Side-chain changes in a nanobody directed at a bacterial S23 ribosomal protein

The target is a bacterial protein annotated as S23 ribosomal protein, or possibly one domain of it. The site combines its N-terminal residues, a central loop with the helices on either side, and the helix near its C-terminus. Every structure and every effect on binding described here is predicted by computation, not measured.

Target sequence: MADYKNLKVWQGAHKLTLAIYKTTSKFPHEERFALTSQLRRAASSILTNIAEGSGQLTDSNYARYLAIARGSVLEVSYLLILSKDLGYISIKDYNKLEQLNTEVTKMLHKFINKLRSN

Starting nanobody sequence: EVQLVESGGGVVQPGRSLRLSCAASGFTISGYGMHWVRQAPGKGLEWIGNIWYSGSTNYNPSLKSLVTISRDDSTNTLYLQMNSLRAEDTAIYYCARRNIDYDKDISIGISWGKGTLVTVSS

In silico complex, binder last:
Amino acid sequence: MADYKNLKVWQGAHKLTLAIYKTTSKFPHEERFALTSQLRRAASSILTNIAEGSGQLTDSNYARYLAIARGSVLEVSYLLILSKDLGYISIKDYNKLEQLNTEVTKMLHKFINKLRSN
Amino acid sequence: EVQLVESGGGVVQPGRSLRLSCAASGFTISGYGMHWVRQAPGKGLEWIGNIWYSGSTNYNPSLKSLVTISRDDSTNTLYLQMNSLRAEDTAIYYCARRNIDYDKDISIGISWGKGTLVTVSS
């Protein structure tokens, strides 16, 4: 089993990504190559950068990949707001997704700070 | 307990090739990123490269054409193939794995092997 799958931040990001794929499957077809695609790419980017970071030896390189993942978490936050405002997701579903995204944000911040404090 | 034991070092002539081994115990190497690092006399640590759980490799750009990292999952062994060796490749060669506390998502250090000395000399 790959070691990054044991990270709680990766597990949280994976749960978020699965929820985004499920939610965006109901988006209008005209968004297929726009908002649907953008959300899914941003979500999967979180996962890939957490995994890439875990393959780095130095704390500096690890933190750099996690910072890229954090940027993708911010992109997800913006695109979820847009999706809610366009009426593509309910306020209830938005709140659930944003809560998952916020938990990933908190875990990334803590991990980055720990890596950089040495 | 994580243990890493390097072997295959020794004295070799310039221009020759050498394959180093790193025998791992206490964990399955295919589940982790595994690294090779070297330290020349009087110098700092130099990262050589790694191999991912997927088998994908990444290398220090300055060494990319000279080295190949591989592993044998059936023997739990990591390898470093070095070609066209030069005097500047004289170093202690280490394999390494990052340690993580998965309950807290924190890095708690690096497990290092004992090192194997490679001396490139005529």

Numbering is sequential along each chain and follows no antibody scheme. In the starting design, binder His35, Asn50 and Arg98 hydrogen-bond to the target backbone from Gly55 to Thr58. Binder Tyr53, Tyr102 and Asp105 engage the N-terminal segment, while Asp105 and Ile106 reach the C-terminal helix. Each step makes a change to the best design so far and is compared with it; only changes that rank higher are carried forward.

The first step, G31L in CDR1, is predicted to be neutral. Binder Gly31 forms a backbone-to-backbone hydrogen bond with target Asp3. Leucine keeps that bond and adds contact with target Met1 and Ala2, but covering the tip of the chain brings no evident gain, and glycine stays.

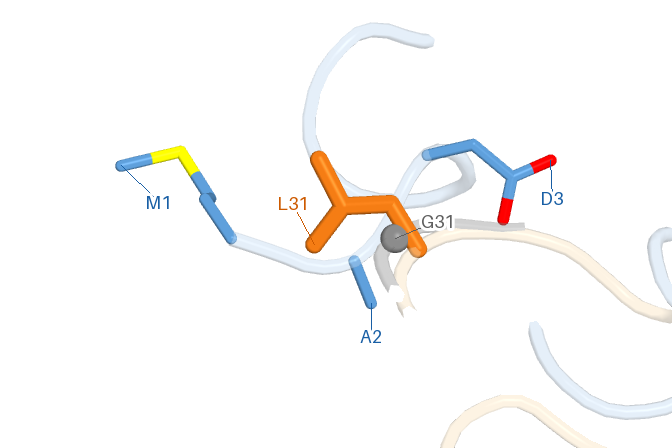
G31L beside target Met1, Ala2 and Asp3, with the old side chain in gray, the new one in orange and target residues in blue. Dashes in these pictures mark polar contacts in a single prediction; some don't hold up in repeat predictions, and the text doesn't count them.

Y102P in CDR3 ranks lower. The tyrosine lies against target Asp3, Asn6 and Leu7, whereas the proline variant cannot be placed reliably on the target. Proline both removes the aromatic surface and restricts the backbone, and either effect could be responsible.

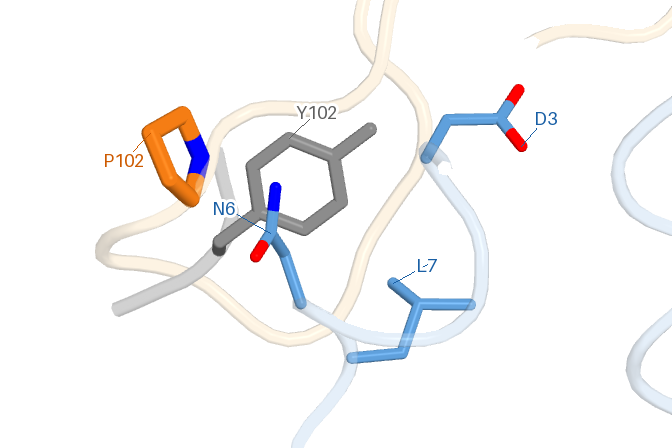
Y102P with target Asp3, Asn6 and Leu7.

I100P is predicted to be deleterious. Binder Ile100 only grazes target Leu7 and Tyr62, yet proline leaves the arrangement of the complex uncertain. With so little direct contact to lose, the cost may lie in the shape of CDR3.

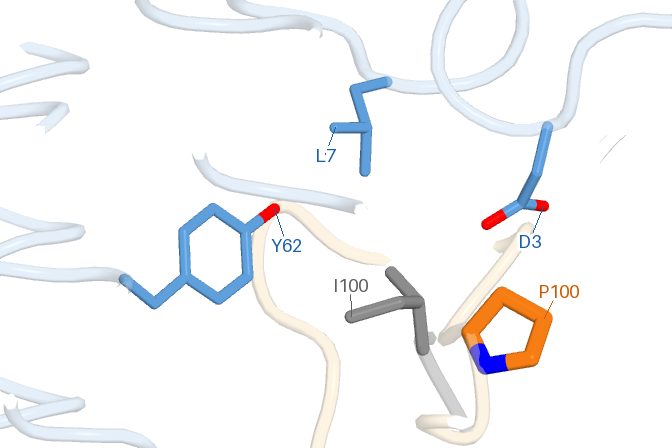
I100P near target Asp3, Leu7 and Tyr62.

With I110Y, the design ranks lower. Binder Ile110 makes a hydrophobic contact with Leu57 in the target's central loop. The variant gives no dependable model, but a longer, flat ring with a polar tip plausibly fits this leucine less well.

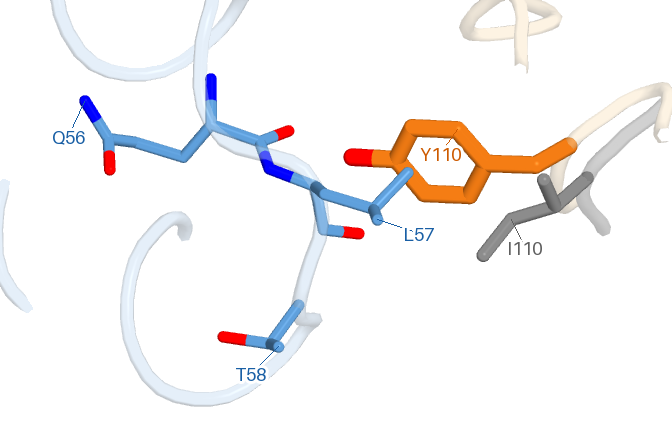
I110Y laid onto the earlier design's pose, with target Gln56, Leu57 and Thr58.

R98V ranks below the starting design. Binder Arg98 hydrogen-bonds to the backbone of target Gln56, Leu57 and Thr58, forms a salt bridge with Asp59 and rests against Tyr62. Valine has neither the reach nor the charged, hydrogen-donating end for this network, which probably explains why its complex is poorly defined.

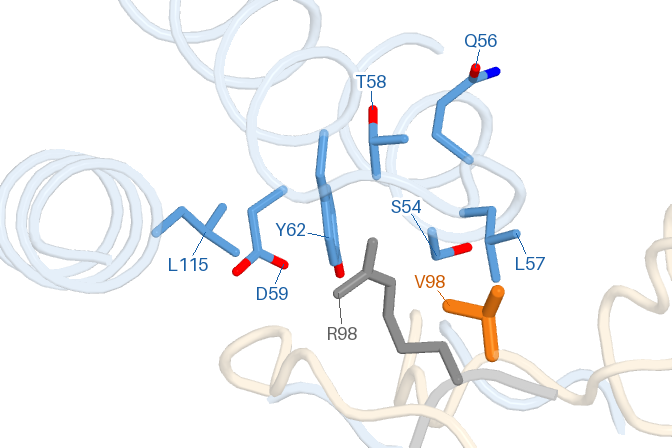
R98V laid onto the earlier design's pose, with target Gln56 to Asp59 and Tyr62.

The change H35K in CDR1 is predicted to be deleterious. Histidine bonds to the backbone of target Gly55 and sits against Gln56 and Leu57; with lysine, no reliable binding mode emerges. Lysine can also donate hydrogen bonds, so the compact shape of the ring may be what matters.

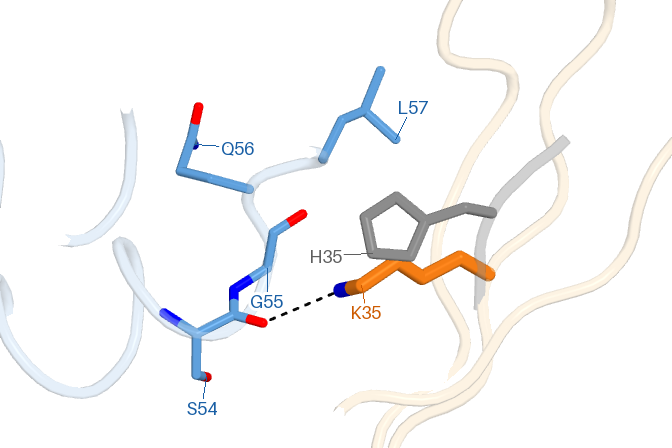
H35K with target Ser54, Gly55, Gln56 and Leu57.

S107F in CDR3 ranks lower. The serine makes only glancing contact with target Asp59, Phe111 and Leu115. Phenylalanine might seem suited to the hydrophobic members of that group, but the variant's position on the target is unresolved, perhaps because the ring needs more room than is available.

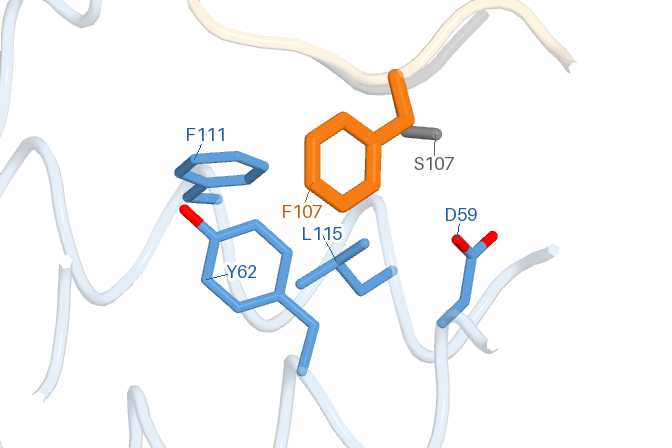
S107F among target Asp59, Tyr62, Phe111 and Leu115.

I106E ranks far higher and is carried forward. Binder Ile106 touches target Lys114 but cannot pair with its charge. Glutamate preserves the contact and adds a salt bridge, so charge complementarity on the C-terminal helix is the likely source of the gain.

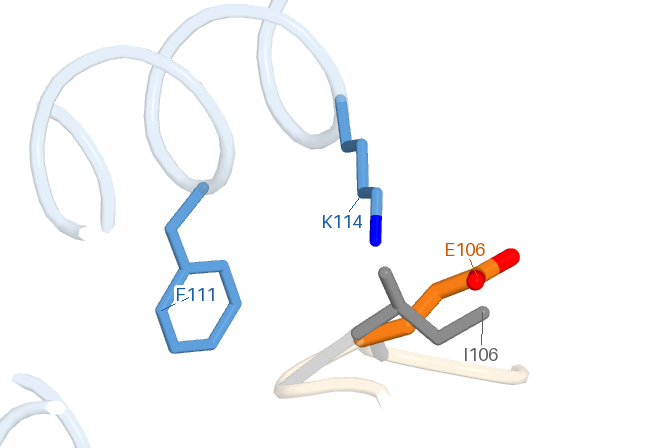
I106E with target Phe111 and Lys114.

D105V, made on the design carrying Glu106, is predicted to be strongly deleterious. The aspartate contacts target Leu7, Lys8 and Phe111 and hydrogen-bonds to the backbone of Lys8 and Val9. A carboxylate suits the exposed amide groups at the start of a helix. Valine's side chain cannot accept such bonds, which may be why no trustworthy complex is obtained.

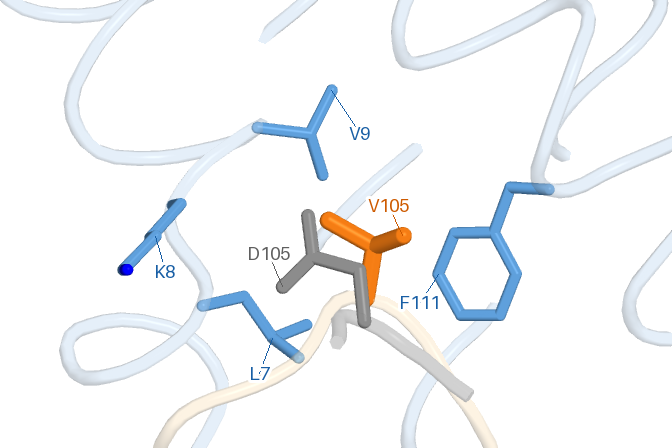
D105V with target Leu7, Lys8, Val9 and Phe111.

S107A is predicted to be beneficial and joins I106E in the best design so far. Where serine only brushes the target, alanine settles against target Tyr62, and binder Ile100 gains contact with target Ser54. Together with the phenylalanine result, this suggests a tight space that suits a small nonpolar group.

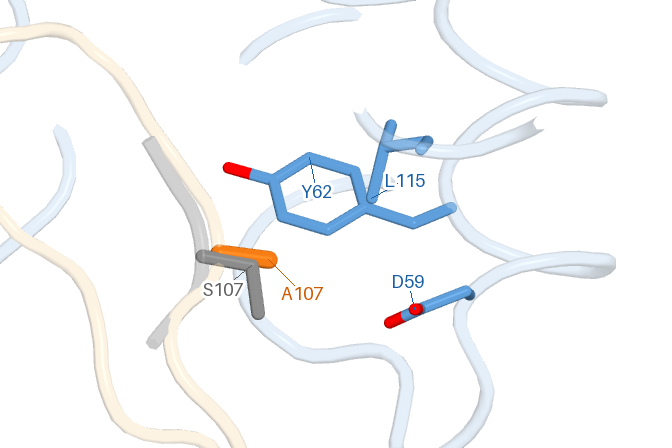
S107A with target Asp59, Tyr62 and Leu115.

D103E leaves the ranking about the same and is not kept. Binder Asp103 hydrogen-bonds through its backbone to target Lys8, while glutamate is only marginally in contact with that residue. The bond appears to contribute little.

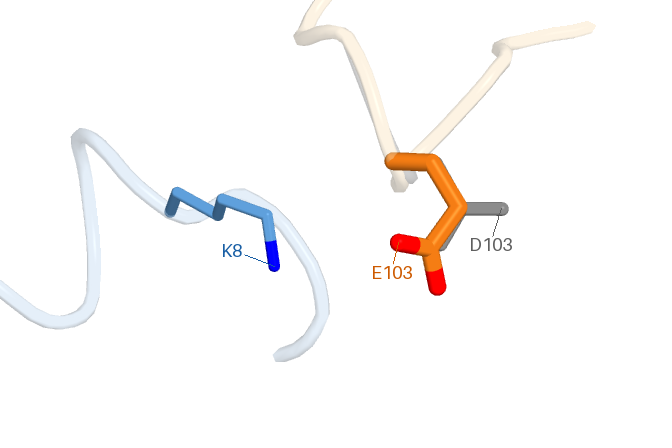
D103E beside target Lys8.

In CDR2, Y53N ranks lower. Tyrosine contacts target Ala2 and Tyr4 and hydrogen-bonds to the latter; asparagine reaches only Ala2, bonding to its backbone. Binder Asn50 takes over from His35 in bonding to target Gly55, and binder Tyr32 and Ile100 lose contact with target Asp3 and Ser54, respectively. The ring may therefore help seat the wider interface.

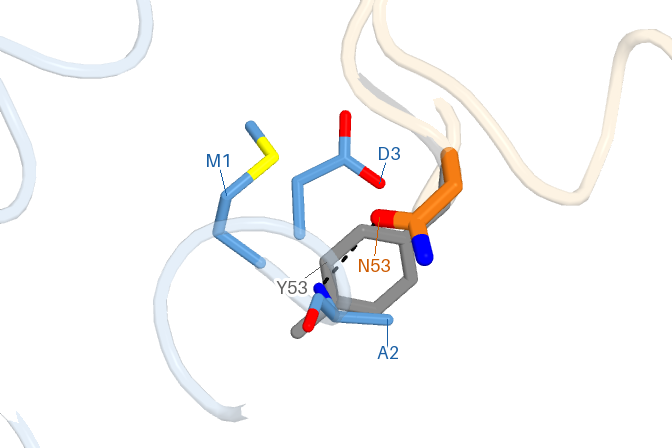
Y53N with target Met1, Ala2 and Asp3, the old binder laid onto the new pose.

The neighboring change W52N is predicted to be neutral, so tryptophan stays. Binder Trp52 covers target Glu52 and Gly55, whereas asparagine scarcely reaches Glu52. Binder Tyr53 gains contact with target Ala51, and binder Asp103 loses its bond to target Lys8. Despite its size, the indole seems dispensable.

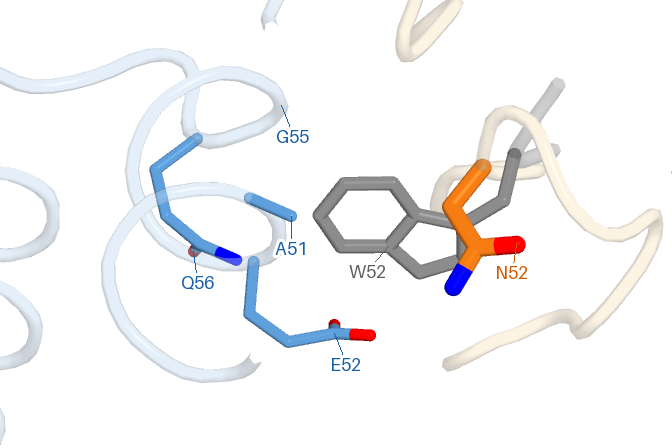
W52N with target Ala51, Glu52, Gly55 and Gln56.

Y102P, now made alongside Glu106 and Ala107, ranks far lower. Tyrosine hydrogen-bonds to target Asp3 and spans Asp3, Asn6 and Leu7, of which proline retains only Asn6. Binder Ile100 shifts from target Ser54 and Tyr62 to Asp3 and Leu7, and binder Asp103 loses its bond to target Lys8. A new bond from binder Tyr53 to target Ser54 apparently cannot offset the missing ring and rearranged loop.

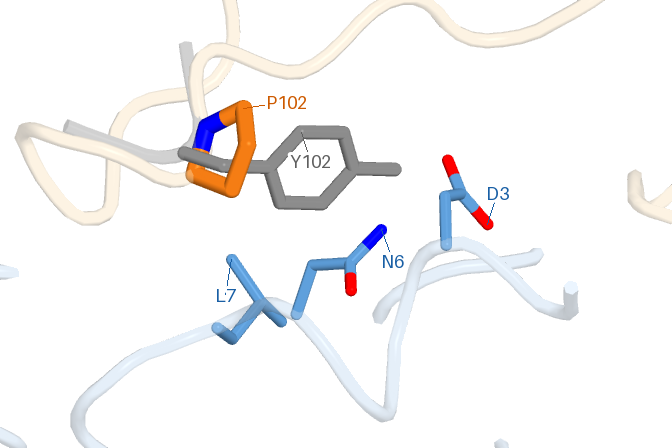
Y102P beside target Asp3, Asn6 and Leu7.

E106D is predicted to be deleterious. Aspartate still touches target Lys114, but the salt bridge disappears. The binder backbone also gains a bond from Lys104 to target Lys114 and loses the one from Asp103 to target Lys8. Since the charge is unchanged, glutamate's extra methylene probably supplies the reach needed for pairing.

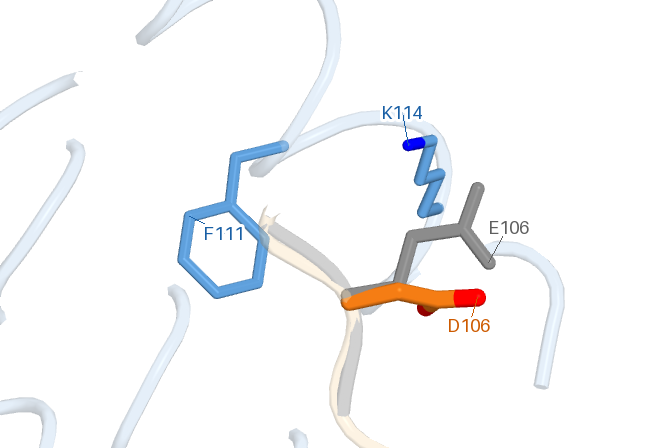
E106D with target Phe111 and Lys114.

W52L ranks about level with the best design so far and is not adopted. Leucine keeps the contact with target Gly55 but gives up Glu52, while binder Tyr53 exchanges target Ala2 for Ala51. As with asparagine, the position tolerates a smaller side chain.

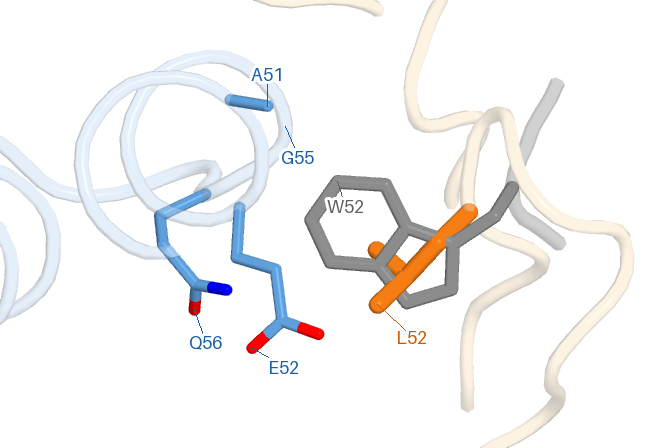
W52L with target Ala51, Glu52, Gly55 and Gln56.

I110L ranks lower. Both isomers lie against target Leu57, so the contacts do not explain the difference. In view of the tyrosine result, a preference for isoleucine's particular branching is possible.

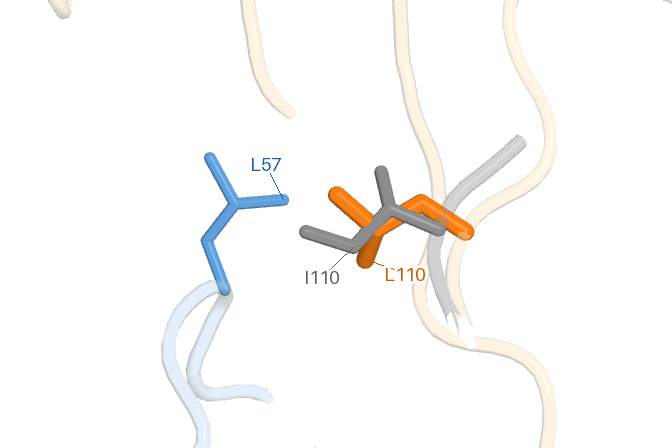
I110L beside target Leu57.

G33V in CDR1 ranks higher and is kept. Glycine hardly meets target Gly55, whereas valine rests on it, plausibly filling space beside a residue that has no side chain. Binder Tyr32 moves from target Asp3 to Ala2, and binder Trp52 gains target Tyr4. The hydrogen bond to target Gly55 passes from binder His35 to Asn50, and binder Gly31 loses its bond to target Asp3, so the gain may also reflect this wider adjustment.

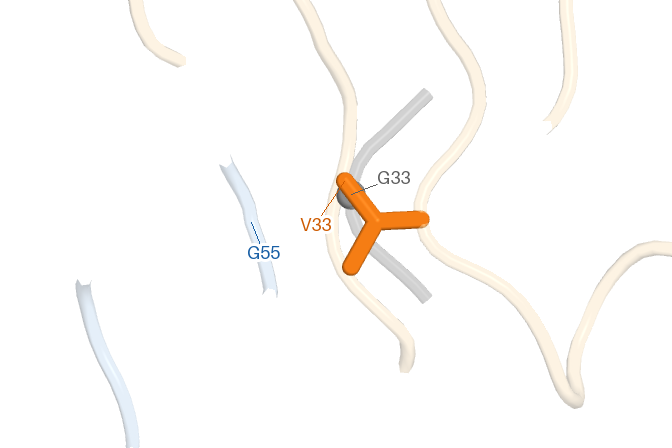
G33V beside target Gly55.

A107K is predicted to be strongly deleterious. Alanine sits against target Tyr62, but lysine finds no stable partner. Binder Tyr102 loses target Ala2 and its backbone bond to Lys8, and binder Asp105 loses target Leu7. New contacts from binder His35, Val37 and Ile100 to target Gly55, Leu57 and Leu7, respectively, do not compensate. A long, charged side chain probably fits poorly here and displaces CDR3.

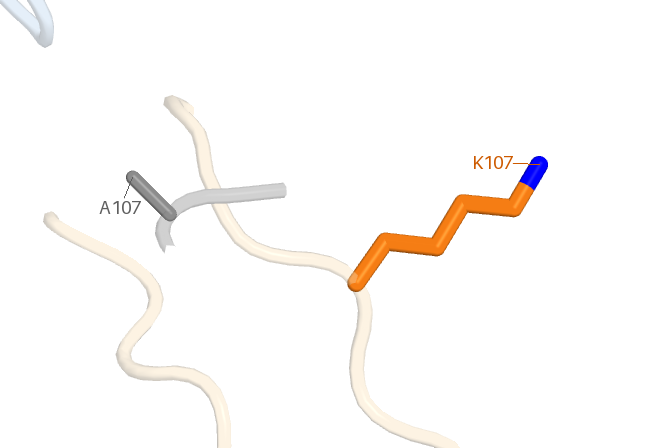
A107K with the old binder laid onto the new pose and no target residue close enough to be drawn.

The best design overall is G33V/I106E/S107A, which ranks far higher than the start and has a confidently predicted interface.

Final nanobody sequence: EVQLVESGGGVVQPGRSLRLSCAASGFTISGYVMHWVRQAPGKGLEWIGNIWYSGSTNYNPSLKSLVTISRDDSTNTLYLQMNSLRAEDTAIYYCARRNIDYDKDEAIGISWGKGTLVTVSS

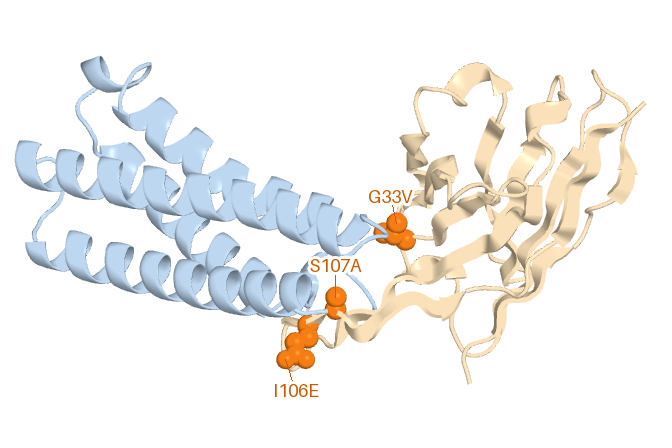
The whole final complex, with the target in pale blue, the binder in pale orange and the side chains of G33V/I106E/S107A as orange spheres.

The predictions favor a binder that meets this target's exposed backbone with polar side chains and covers the nearby surface with well-fitted rings and nonpolar groups. Binder Arg98 serves the central loop and target Asp59, while binder Asp105 serves the backbone of target Lys8 and Val9. Tyrosines at binder positions 53 and 102 cover the N-terminal segment, and binder His35 and Ile110 both meet target Leu57. Position 106 favors glutamate over isoleucine or aspartate, probably for its charge and reach toward target Lys114, although the final model shows that contact without a clear salt bridge. Modest nonpolar side chains complete the fit, with valine at 33 against target Gly55 and alanine at 107 against target Tyr62.

The predictions disfavor proline at binder positions 100 and 102, valine in place of Arg98 or Asp105, lysine at 35, asparagine at 53, and large side chains at 107. At 110, even the conservative move to leucine ranks lower. Positions 31, 52 and 103 accept the changes tried without a clear predicted gain or loss.